The target is a YbaB/EbfC family nucleoid-associated protein from Stackebrandtia.

Target sequence: MDQQESTEAARARFAAKLREVEDDLAMLRGARERMVAAGVVAQRQLDETTGTLISRTSEDGTATVVCNGLGKVQRVTLDETVYNKLGEQEVCDAVKQARQLARETARRHHATSGSGHAARR

Starting nanobody (VHH), numbered sequentially along the chain: QVQLVESGGGLVQAGGSLRLSCGASGTTISGYYLGWYRQASGKQRELVASIQIDGTPNYADSVKGRFTISRDNAKNTVYLQMNSLKPEDTAVYYCKAIDQEYYDTEPYWGQGTQVTVSS

Structure prediction before any mutation:
């Protein structure tokens, strides 16, 4: 009687411990799955941003710069009709202006995409 | 194929006004940098005015306060309002467009319209 009750109590305590371990593993599995899903969303957003192309032209029309959504320069084009009349510094200044305009546009696009939920009207 | 066609040129007396138009076909101009250039006989082509896709204008010093560039995306047209015209404004005026939404940044040019300002 007492020995049999002690054996049943030990078995019940073991079963309770096993359920606690199984519950912990299920929670850890669920947490890992949520982390993986968040990573997939983040990677998709990065791919969309780097796949976006933005170009801007200097005010005088000399230079056009293409960058991606992160502001990385992809291409620079000079208008041959115009730049043959300019000194090196003037051409350089036009390229810098066009790059700055393109990067400012990329920054606004990124900020709008990444932070816009609660602040939008 | 993108095509630009200028119109509104002609002969005008000094102090007069003209409005140039540049109609685009084969695309919509809403995503384009747009500019007006001019070339006088025996001279190189020079910027007169430009307008960014957000509507920000830029002007050559020689025309500030007299000329106004504007865009009408609904009519697919860019304009140059020219007031207080001087004989030195006499030139062929060209429309220019550069795509700001795609990788192809080759400029497109119109055929030009003659503006002649007499004394």
């Amino acid at each position: 009687m007492d020995q049999q009750e002690s054996t049943e109590a030990a078995r019940a305590r073991f079963a309770a411990k096993l359920r606690e371990v199984e519950d912990d593993l299920a929670m850890l599995r669920g947490a890992r799955e949520r982390m993986v899903a968040a990573g997939v969303v983040a990677q998709r957003q990065l791919d969309e941003t780097t796949g976006t192309l933005i170009s801007r032209t200097s005010e005088d029309g000399t230079a056009t710069v293409v960058c991606n959504g992160l502001g990385k320069v992809q291409r620079v084009t000079l208008d041959e009709t115009v730049y043959n009349k300019l000194g090196e510094q003037e051409v350089c200044d036009a390229v810098k202006q066009a790059r700055q305009l393109a990067r400012e546009t990329a920054r606004r696009h990124h900020a709008t995409s990444g932070s816009g939920h609660a602040a939008r009207r | 194929q993108v095509q630009l066609v200028e119109s509104g040129g002609g002969l005008v007396q000094a102090g007069g006004s003209l409005r140039l138009s540049c109609g685009a076909s084969g695309t919509t101009i809403s995503g384009y940098y747009l500019g007006w250039y001019r070339q006088a006989s025996g001279k190189q082509r020079e910027l007169v005015a430009s307008i960014q896709i957000d509507g920000t204008p830029n002007y050559a010093d020689s025309v500030k306060g007299r000329f106004t560039i504007s865009r009408d995306n609904a009519k697919n047209t860019v304009y140059l309002q020219m007031n207080s015209l001087k004989p030195e404004d006499t030139a062929v005026y060209y429309c220019k467009a550069i795509d700001q939404e795609y990788y192809d940044t080759e400029p497109y040019w119109g055929q030009g319209t003659q503006v002649t300002v007499s004394s």

All structures and binding effects described here come from computation rather than measurement.

## Design 1: p.Gln52Asn

Binder Gln52, in CDR2, hydrogen-bonds to the backbone of target Thr57. Compared with the starting template, the binder carrying p.Gln52Asn shows essentially no change in predicted affinity. The shorter amide holds no steady contact, and other contacts shift: binder Ile53 leaves target Arg56, while binder Gln100 gains a hydrogen bond to it. The original bond appears dispensable, or is offset by these shifts. The template stays.

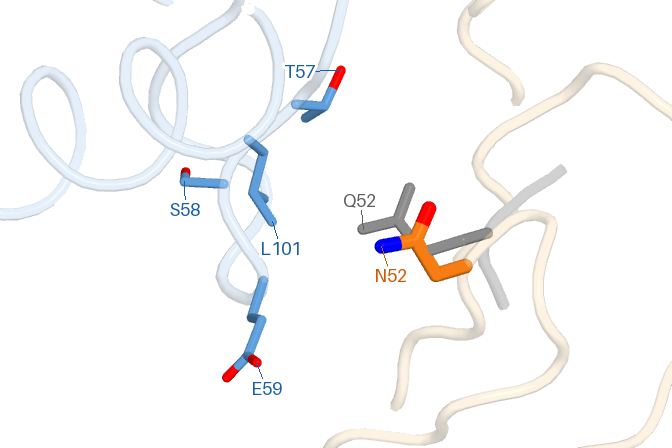
p.Gln52Asn near target Thr57, Ser58 and Glu59, with the old side chain gray, the new one orange and target residues blue. Throughout, dashed lines are the polar contacts of just the one model drawn; the description keeps to bonds found in a majority of the models.

## Design 2: p.Tyr33Val/p.Asn58Thr/p.Thr105Ser

Binder Tyr33 (CDR1) packs against target Thr57 and Gly61 and hydrogen-bonds to the backbone of Glu59 and Gly61. Binder Asn58 (CDR2) touches target Glu59 and bonds to its backbone, while binder Thr105 (CDR3) rests on target Thr64 and bonds to Thr77. The predicted result for this trio is a large regression from the template. No reliable pose emerges. Losing the aromatic ring is a plausible cause, but the substitutions cannot be separated, and none is kept.

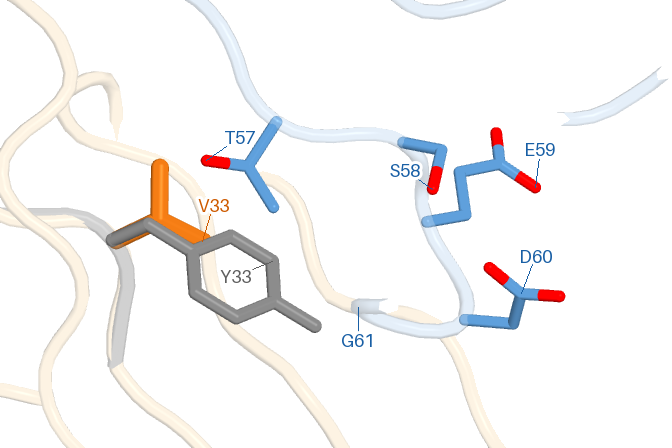
p.Tyr33Val, overlaid on the template's pose, with target Thr57 to Gly61.

## Design 3: p.Glu101Asn

Binder Glu101, in CDR3, only grazes target Ser55. As a variant of the template, p.Glu101Asn is predicted to be a stronger binder. Asn101 makes the same faint contact, so the contacts do not explain the gain, though removing a charge from an acidic CDR3 may help. This design becomes the template.

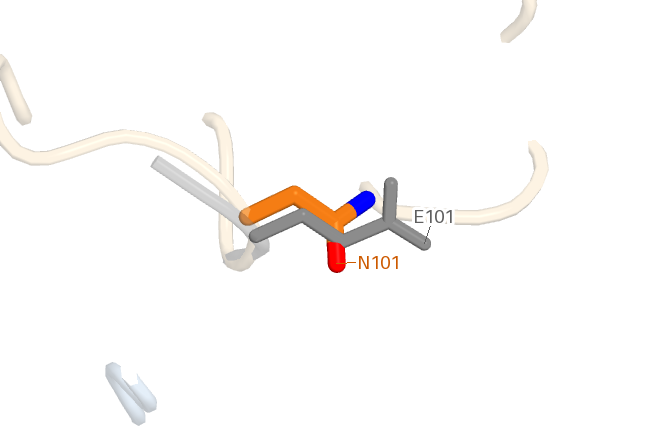
p.Glu101Asn, with no target residue near enough to be drawn.

## Design 4: p.Ile53Thr

Binder Ile53, in CDR2, lies against target Arg56. It would seem that p.Ile53Thr leaves predicted affinity lower. The variant cannot be placed with confidence. Threonine is smaller and more polar, and may cover the aliphatic part of the arginine less well. Ile53 stays.

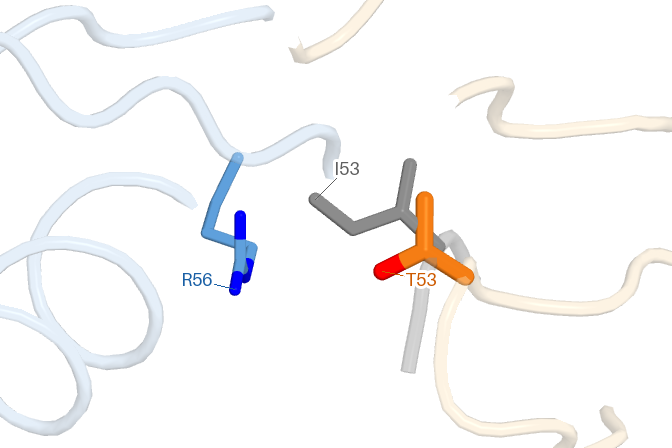
p.Ile53Thr beside target Arg56.

## Design 5: p.Gln100Asn/p.Tyr103Asp

In CDR3, binder Gln100 bonds through its backbone to target Ser55, packs against Arg56, and hydrogen-bonds to the backbone and side chain of Thr57. Binder Tyr103 now only brushes target Arg75. In this binder, p.Gln100Asn/p.Tyr103Asp sharply reduces modelled binding. No trustworthy complex results. The shorter amide may fall short of Thr57, or aspartate may suit the partly hydrophobic strand surface poorly. Both substitutions are dropped.

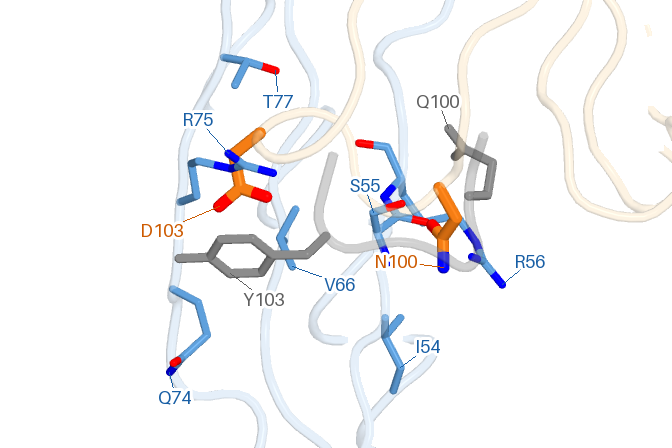
p.Gln100Asn/p.Tyr103Asp, superposed on the template's pose, with target Ser55, Arg56, Val66 and Arg75.

## Design 6: p.Asn58Phe/p.Asp99Asn

Binder Asn58 sits against target Glu59, and binder Asp99 (CDR3) makes a backbone hydrogen bond to target Ser55. The pair, compared with the template, is predicted to enhance affinity. Phe58 keeps the contact with Glu59, while Asn99 scarcely reaches Ser55. The ring may cover more of the glutamate's carbon chain, and CDR3 sheds another negative charge, but either could be responsible. Both enter the template.

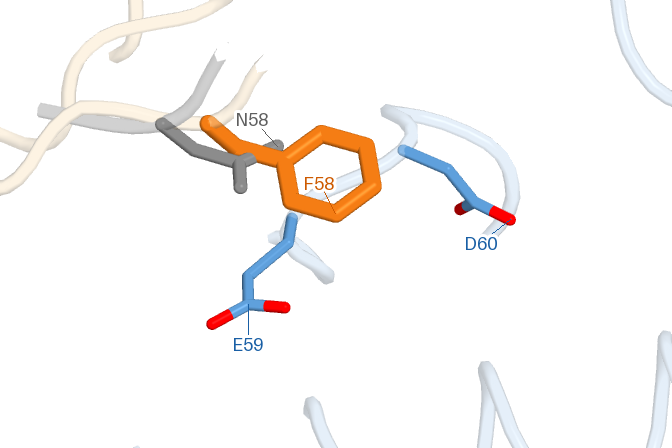
p.Asn58Phe beside target Glu59 and Asp60.

## Design 7: p.Tyr102Ile

Binder Tyr102, in CDR3, packs against target Leu53 and Val66 and bonds through its backbone to Arg75. Relative to the template, the binder carrying p.Tyr102Ile shows about the same predicted affinity. Ile102 only skims target Leu53, Ser55 and Val66, which suggests that close packing from this particular position is not essential. The template is unchanged.

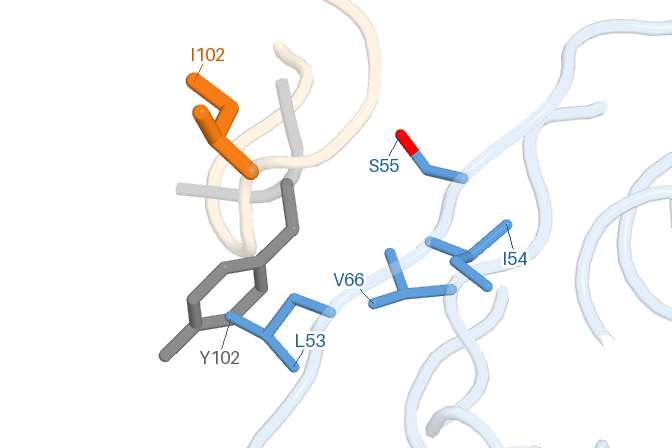
p.Tyr102Ile with target Leu53, Ser55 and Val66.

## Design 8: p.Ser50Ala/p.Thr105Val

Binder Ser50, in CDR2, hydrogen-bonds to the backbone of target Glu59, and binder Thr105 rests on target Thr64. The computed outcome for p.Ser50Ala/p.Thr105Val is a steep regression. Ala50 loses the bond and hardly meets Glu59. Val105 touches target Thr64 and Val66, but binder framework residues Arg45 and Trp109 come away from target Thr81. Each substitution removes a hydroxyl, and the lost Ser50 bond is a likely, though unisolated, cause. Neither is kept.

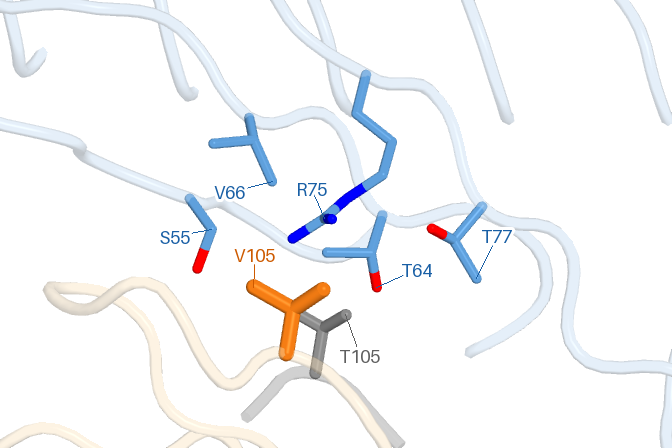
p.Thr105Val with target Thr64, Val66 and Thr77.

## Design 9: p.Ser50Lys

Binder Ser50 offers its small hydroxyl to the backbone of target Glu59. As a variant of the template, p.Ser50Lys is expected to be a much weaker binder. Its placement is uncertain. Although lysine complements the charge of this acidic target loop, it probably lacks room and cannot reproduce the short-range bond. Ser50 stays.

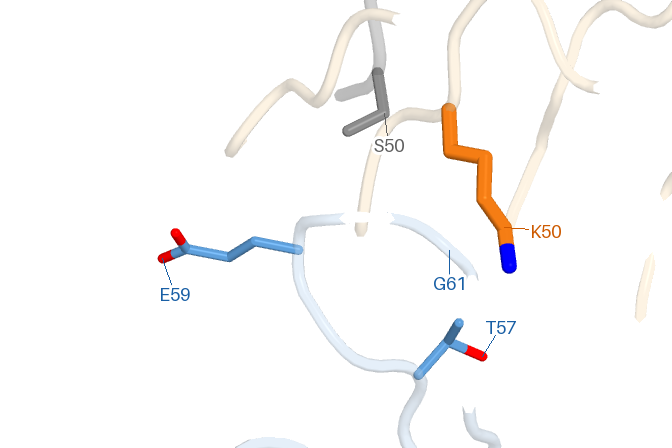
p.Ser50Lys with target Thr57, Glu59 and Gly61.

## Design 10: p.Tyr33Glu

Binder Tyr33 lies across target Thr57, Glu59 and Gly61, bonding to the loop's backbone. It would seem that p.Tyr33Glu leaves computed affinity far lower. No dependable pose is found. Glutamate gives up the flat ring and would bring negative charge toward target Glu59 and Asp60, both plausible penalties. The template stands.

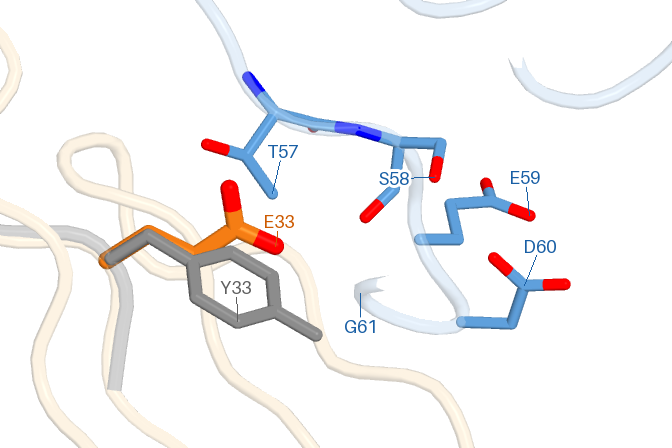
p.Tyr33Glu, overlaid on the template's pose, with target Thr57 to Gly61.

## Design 11: p.Lys96Gly

Binder Lys96, at the base of CDR3, forms a salt bridge with target Asp79 and a hydrogen bond to the backbone of Gly61. In this binder, p.Lys96Gly greatly reduces predicted binding. The complex no longer settles into a credible arrangement. Glycine can make neither side-chain interaction and may also loosen CDR3. Lys96 is retained.

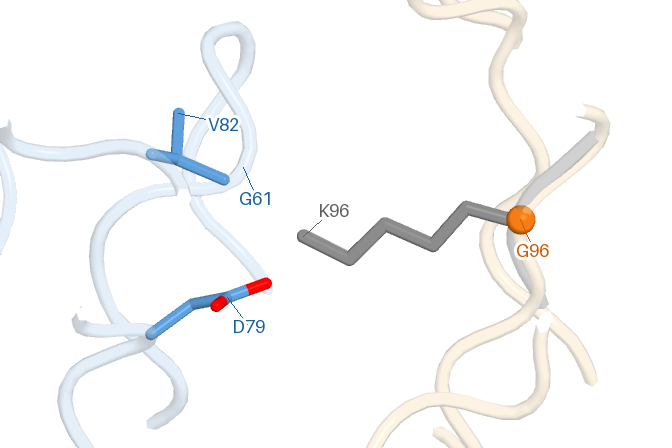
p.Lys96Gly, superposed on the template's pose, with target Gly61, Asp79 and Val82.

## Design 12: p.Ser50Tyr/p.Asn99Leu

Binder Ser50 bonds to the backbone of target Glu59, while binder Asn99 has only a glancing contact with target Ser55. Against the template, p.Ser50Tyr/p.Asn99Leu is predicted to reduce affinity severely. There is no reliable pose to inspect. Leu99 may contribute, but the results with alanine, lysine and tyrosine all fit a need for a side chain at position 50 that is both small and hydrogen-bonding. Both substitutions are discarded.

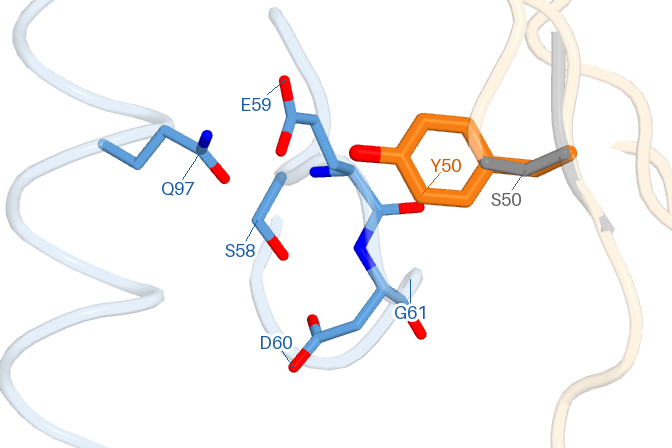
p.Ser50Tyr, overlaid on the template's pose, with target Ser58 to Gly61.

## Design 13: p.Phe58Glu

Binder Phe58 leans on target Glu59. In comparison to the template, the binder carrying p.Phe58Glu shows a loss of predicted affinity. Glu58 still touches Glu59 but sets like charges close together, and binder Arg45 loses contact with target Thr81. Repulsion and the missing ring probably both count. Phe58 stays.

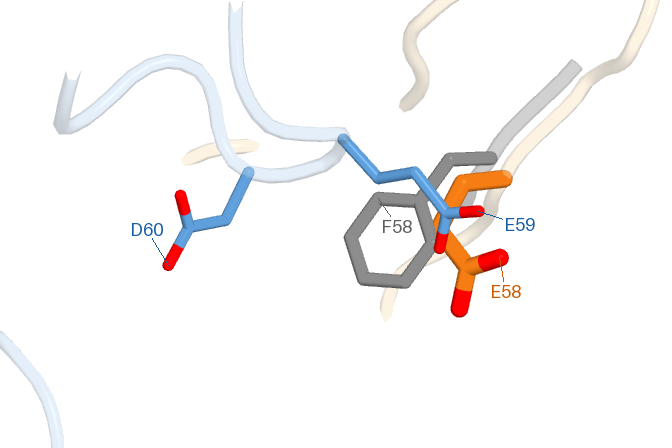
p.Phe58Glu beside target Glu59 and Asp60.

## Design 14: p.Tyr33Ala

Binder Tyr33 supplies both packing and backbone hydrogen bonds along target Thr57 to Gly61. The modelled result for p.Tyr33Ala is a major regression from the template. The binder cannot be positioned with confidence. Since alanine adds no charge, losing the tyrosine side chain appears sufficient to do the damage. The substitution is dropped.

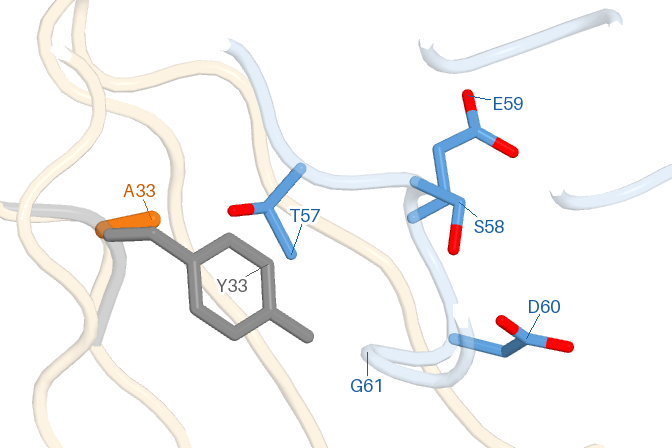
p.Tyr33Ala, superposed on the template's pose, with target Thr57 to Gly61.

## Design 15: p.Tyr33Trp

Binder Tyr33 covers target Thr57, Glu59 and Gly61, and bonds to the backbone of the latter two. As a variant of the template, p.Tyr33Trp is predicted to bind more strongly. Trp33 still packs against Thr57 and Gly61 but bonds to the backbone of target Ser58 instead, while binder Arg45 leaves target Thr81. Taken with valine, glutamate and alanine, this suggests that the loop suits a broad ring bearing a hydrogen-bond donor. Trp33 joins the template.

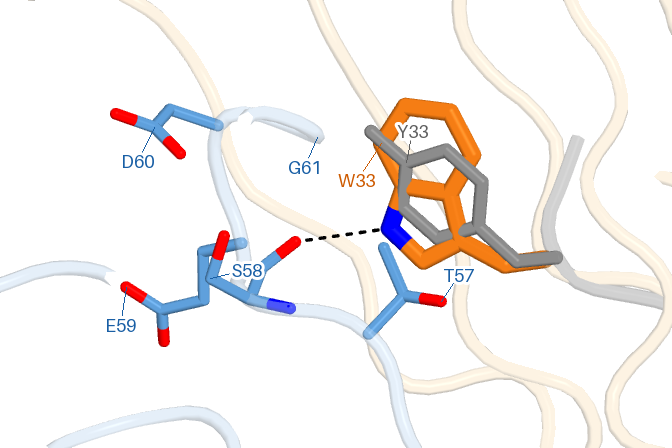
p.Tyr33Trp with target Thr57 to Gly61.

## Design 16: p.Phe58Ser

Binder Phe58 remains against target Glu59. It would seem that p.Phe58Ser leaves modelled affinity lower. Ser58 keeps that contact, but binder Pro107 and Trp109 lose theirs with target Asp79 and Thr81, respectively. Because neutral serine falls behind as glutamate did, the ring's larger surface probably matters in itself. The template is unchanged.

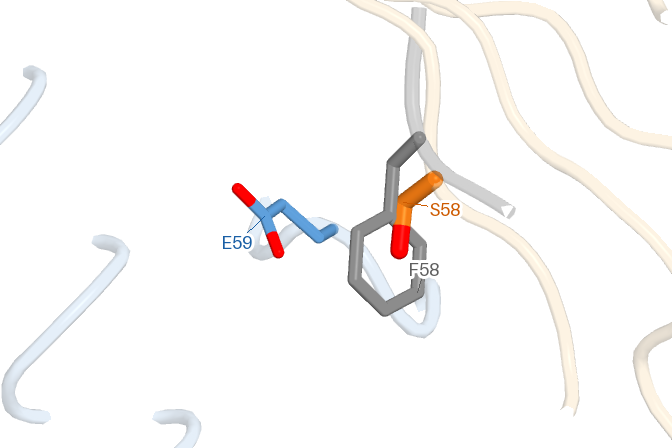
p.Phe58Ser beside target Glu59.

## Design 17: p.Tyr102Arg/p.Tyr103Trp/p.Glu106Arg

In CDR3, binder Tyr102 packs against target Leu53 and Val66 and bonds through its backbone to Arg75. Binder Tyr103 just grazes Arg75, and binder Glu106 has no lasting contact. In this binder, the three substitutions boost predicted binding.

Trp103 now spreads over target Leu53, Val66, Gln74 and Arg75 and takes over the backbone bond to Arg75. Arg102 touches the strands only lightly, and Arg106 has no steady partner. Binder Asn101 gains hydrogen bonds to target Arg56 and the Ser55 backbone, and binder Thr105 packs against target Thr77. The indole may seat CDR3 better, and the added positive charge may help, but no substitution is tested alone. All three are kept.

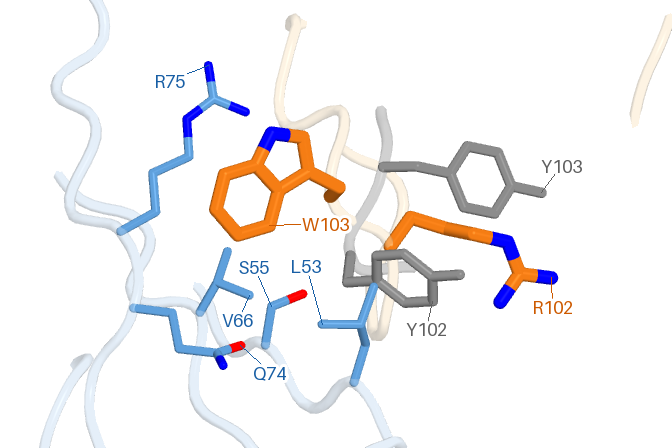
p.Tyr102Arg/p.Tyr103Trp with target Leu53, Val66, Gln74 and Arg75.

## The resulting nanobody

Design 17 is the best overall, with a confidently modelled interface and far better predicted binding than the start. It carries p.Tyr33Trp/p.Asn58Phe/p.Asp99Asn/p.Glu101Asn/p.Tyr102Arg/p.Tyr103Trp/p.Glu106Arg.

Final sequence: QVQLVESGGGLVQAGGSLRLSCGASGTTISGYWLGWYRQASGKQRELVASIQIDGTPFYADSVKGRFTISRDNAKNTVYLQMNSLKPEDTAVYYCKAINQNRWDTRPYWGQGTQVTVSS

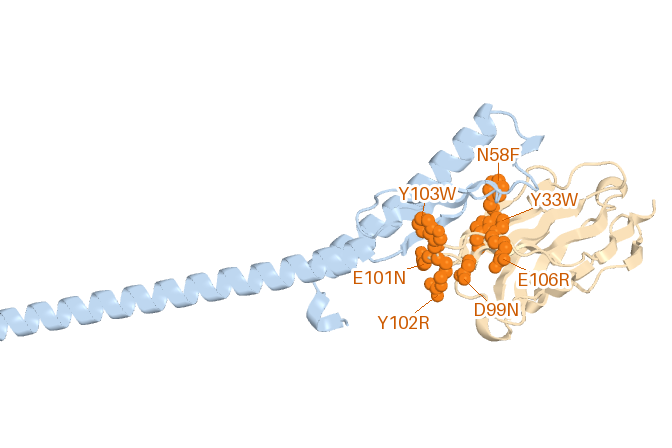
The final complex, with the target pale blue, the binder pale orange and side chains that differ from the start as orange spheres.

## What the predictions favor

The predictions favor a binder that grips the target from Thr57 through the acidic loop to Gly61, combining aromatic packing with hydrogen bonds to its backbone. On the binder, that means a donor-bearing aromatic at 33, tryptophan over tyrosine, along with a small hydroxyl at 50, phenylalanine at 58, and Lys96 linking target Gly61 and Asp79.

Along the target's strands, they favor binder Ile53 against Arg56 and neutral Asn101. With support only from combined substitutions, they also favor Gln100 at target Thr57, Thr105 at target Thr64 and Thr77, and Trp103 over target Leu53 and Val66. Binder positions 52 and 102 appear more tolerant. Binder framework residues Tyr37, Gln44, Leu47 and Trp109 contact the target too, but remain untested.

The changes to avoid, by these predictions, are acidic side chains at binder positions 33 and 58, smaller residues at 33, 53, 58 or 96, and bulk or loss of the hydroxyl at 50. Every design carried forward that alters charge makes CDR3 less acidic, yet positive charge at position 50 fares badly, so fit seems to come before charge.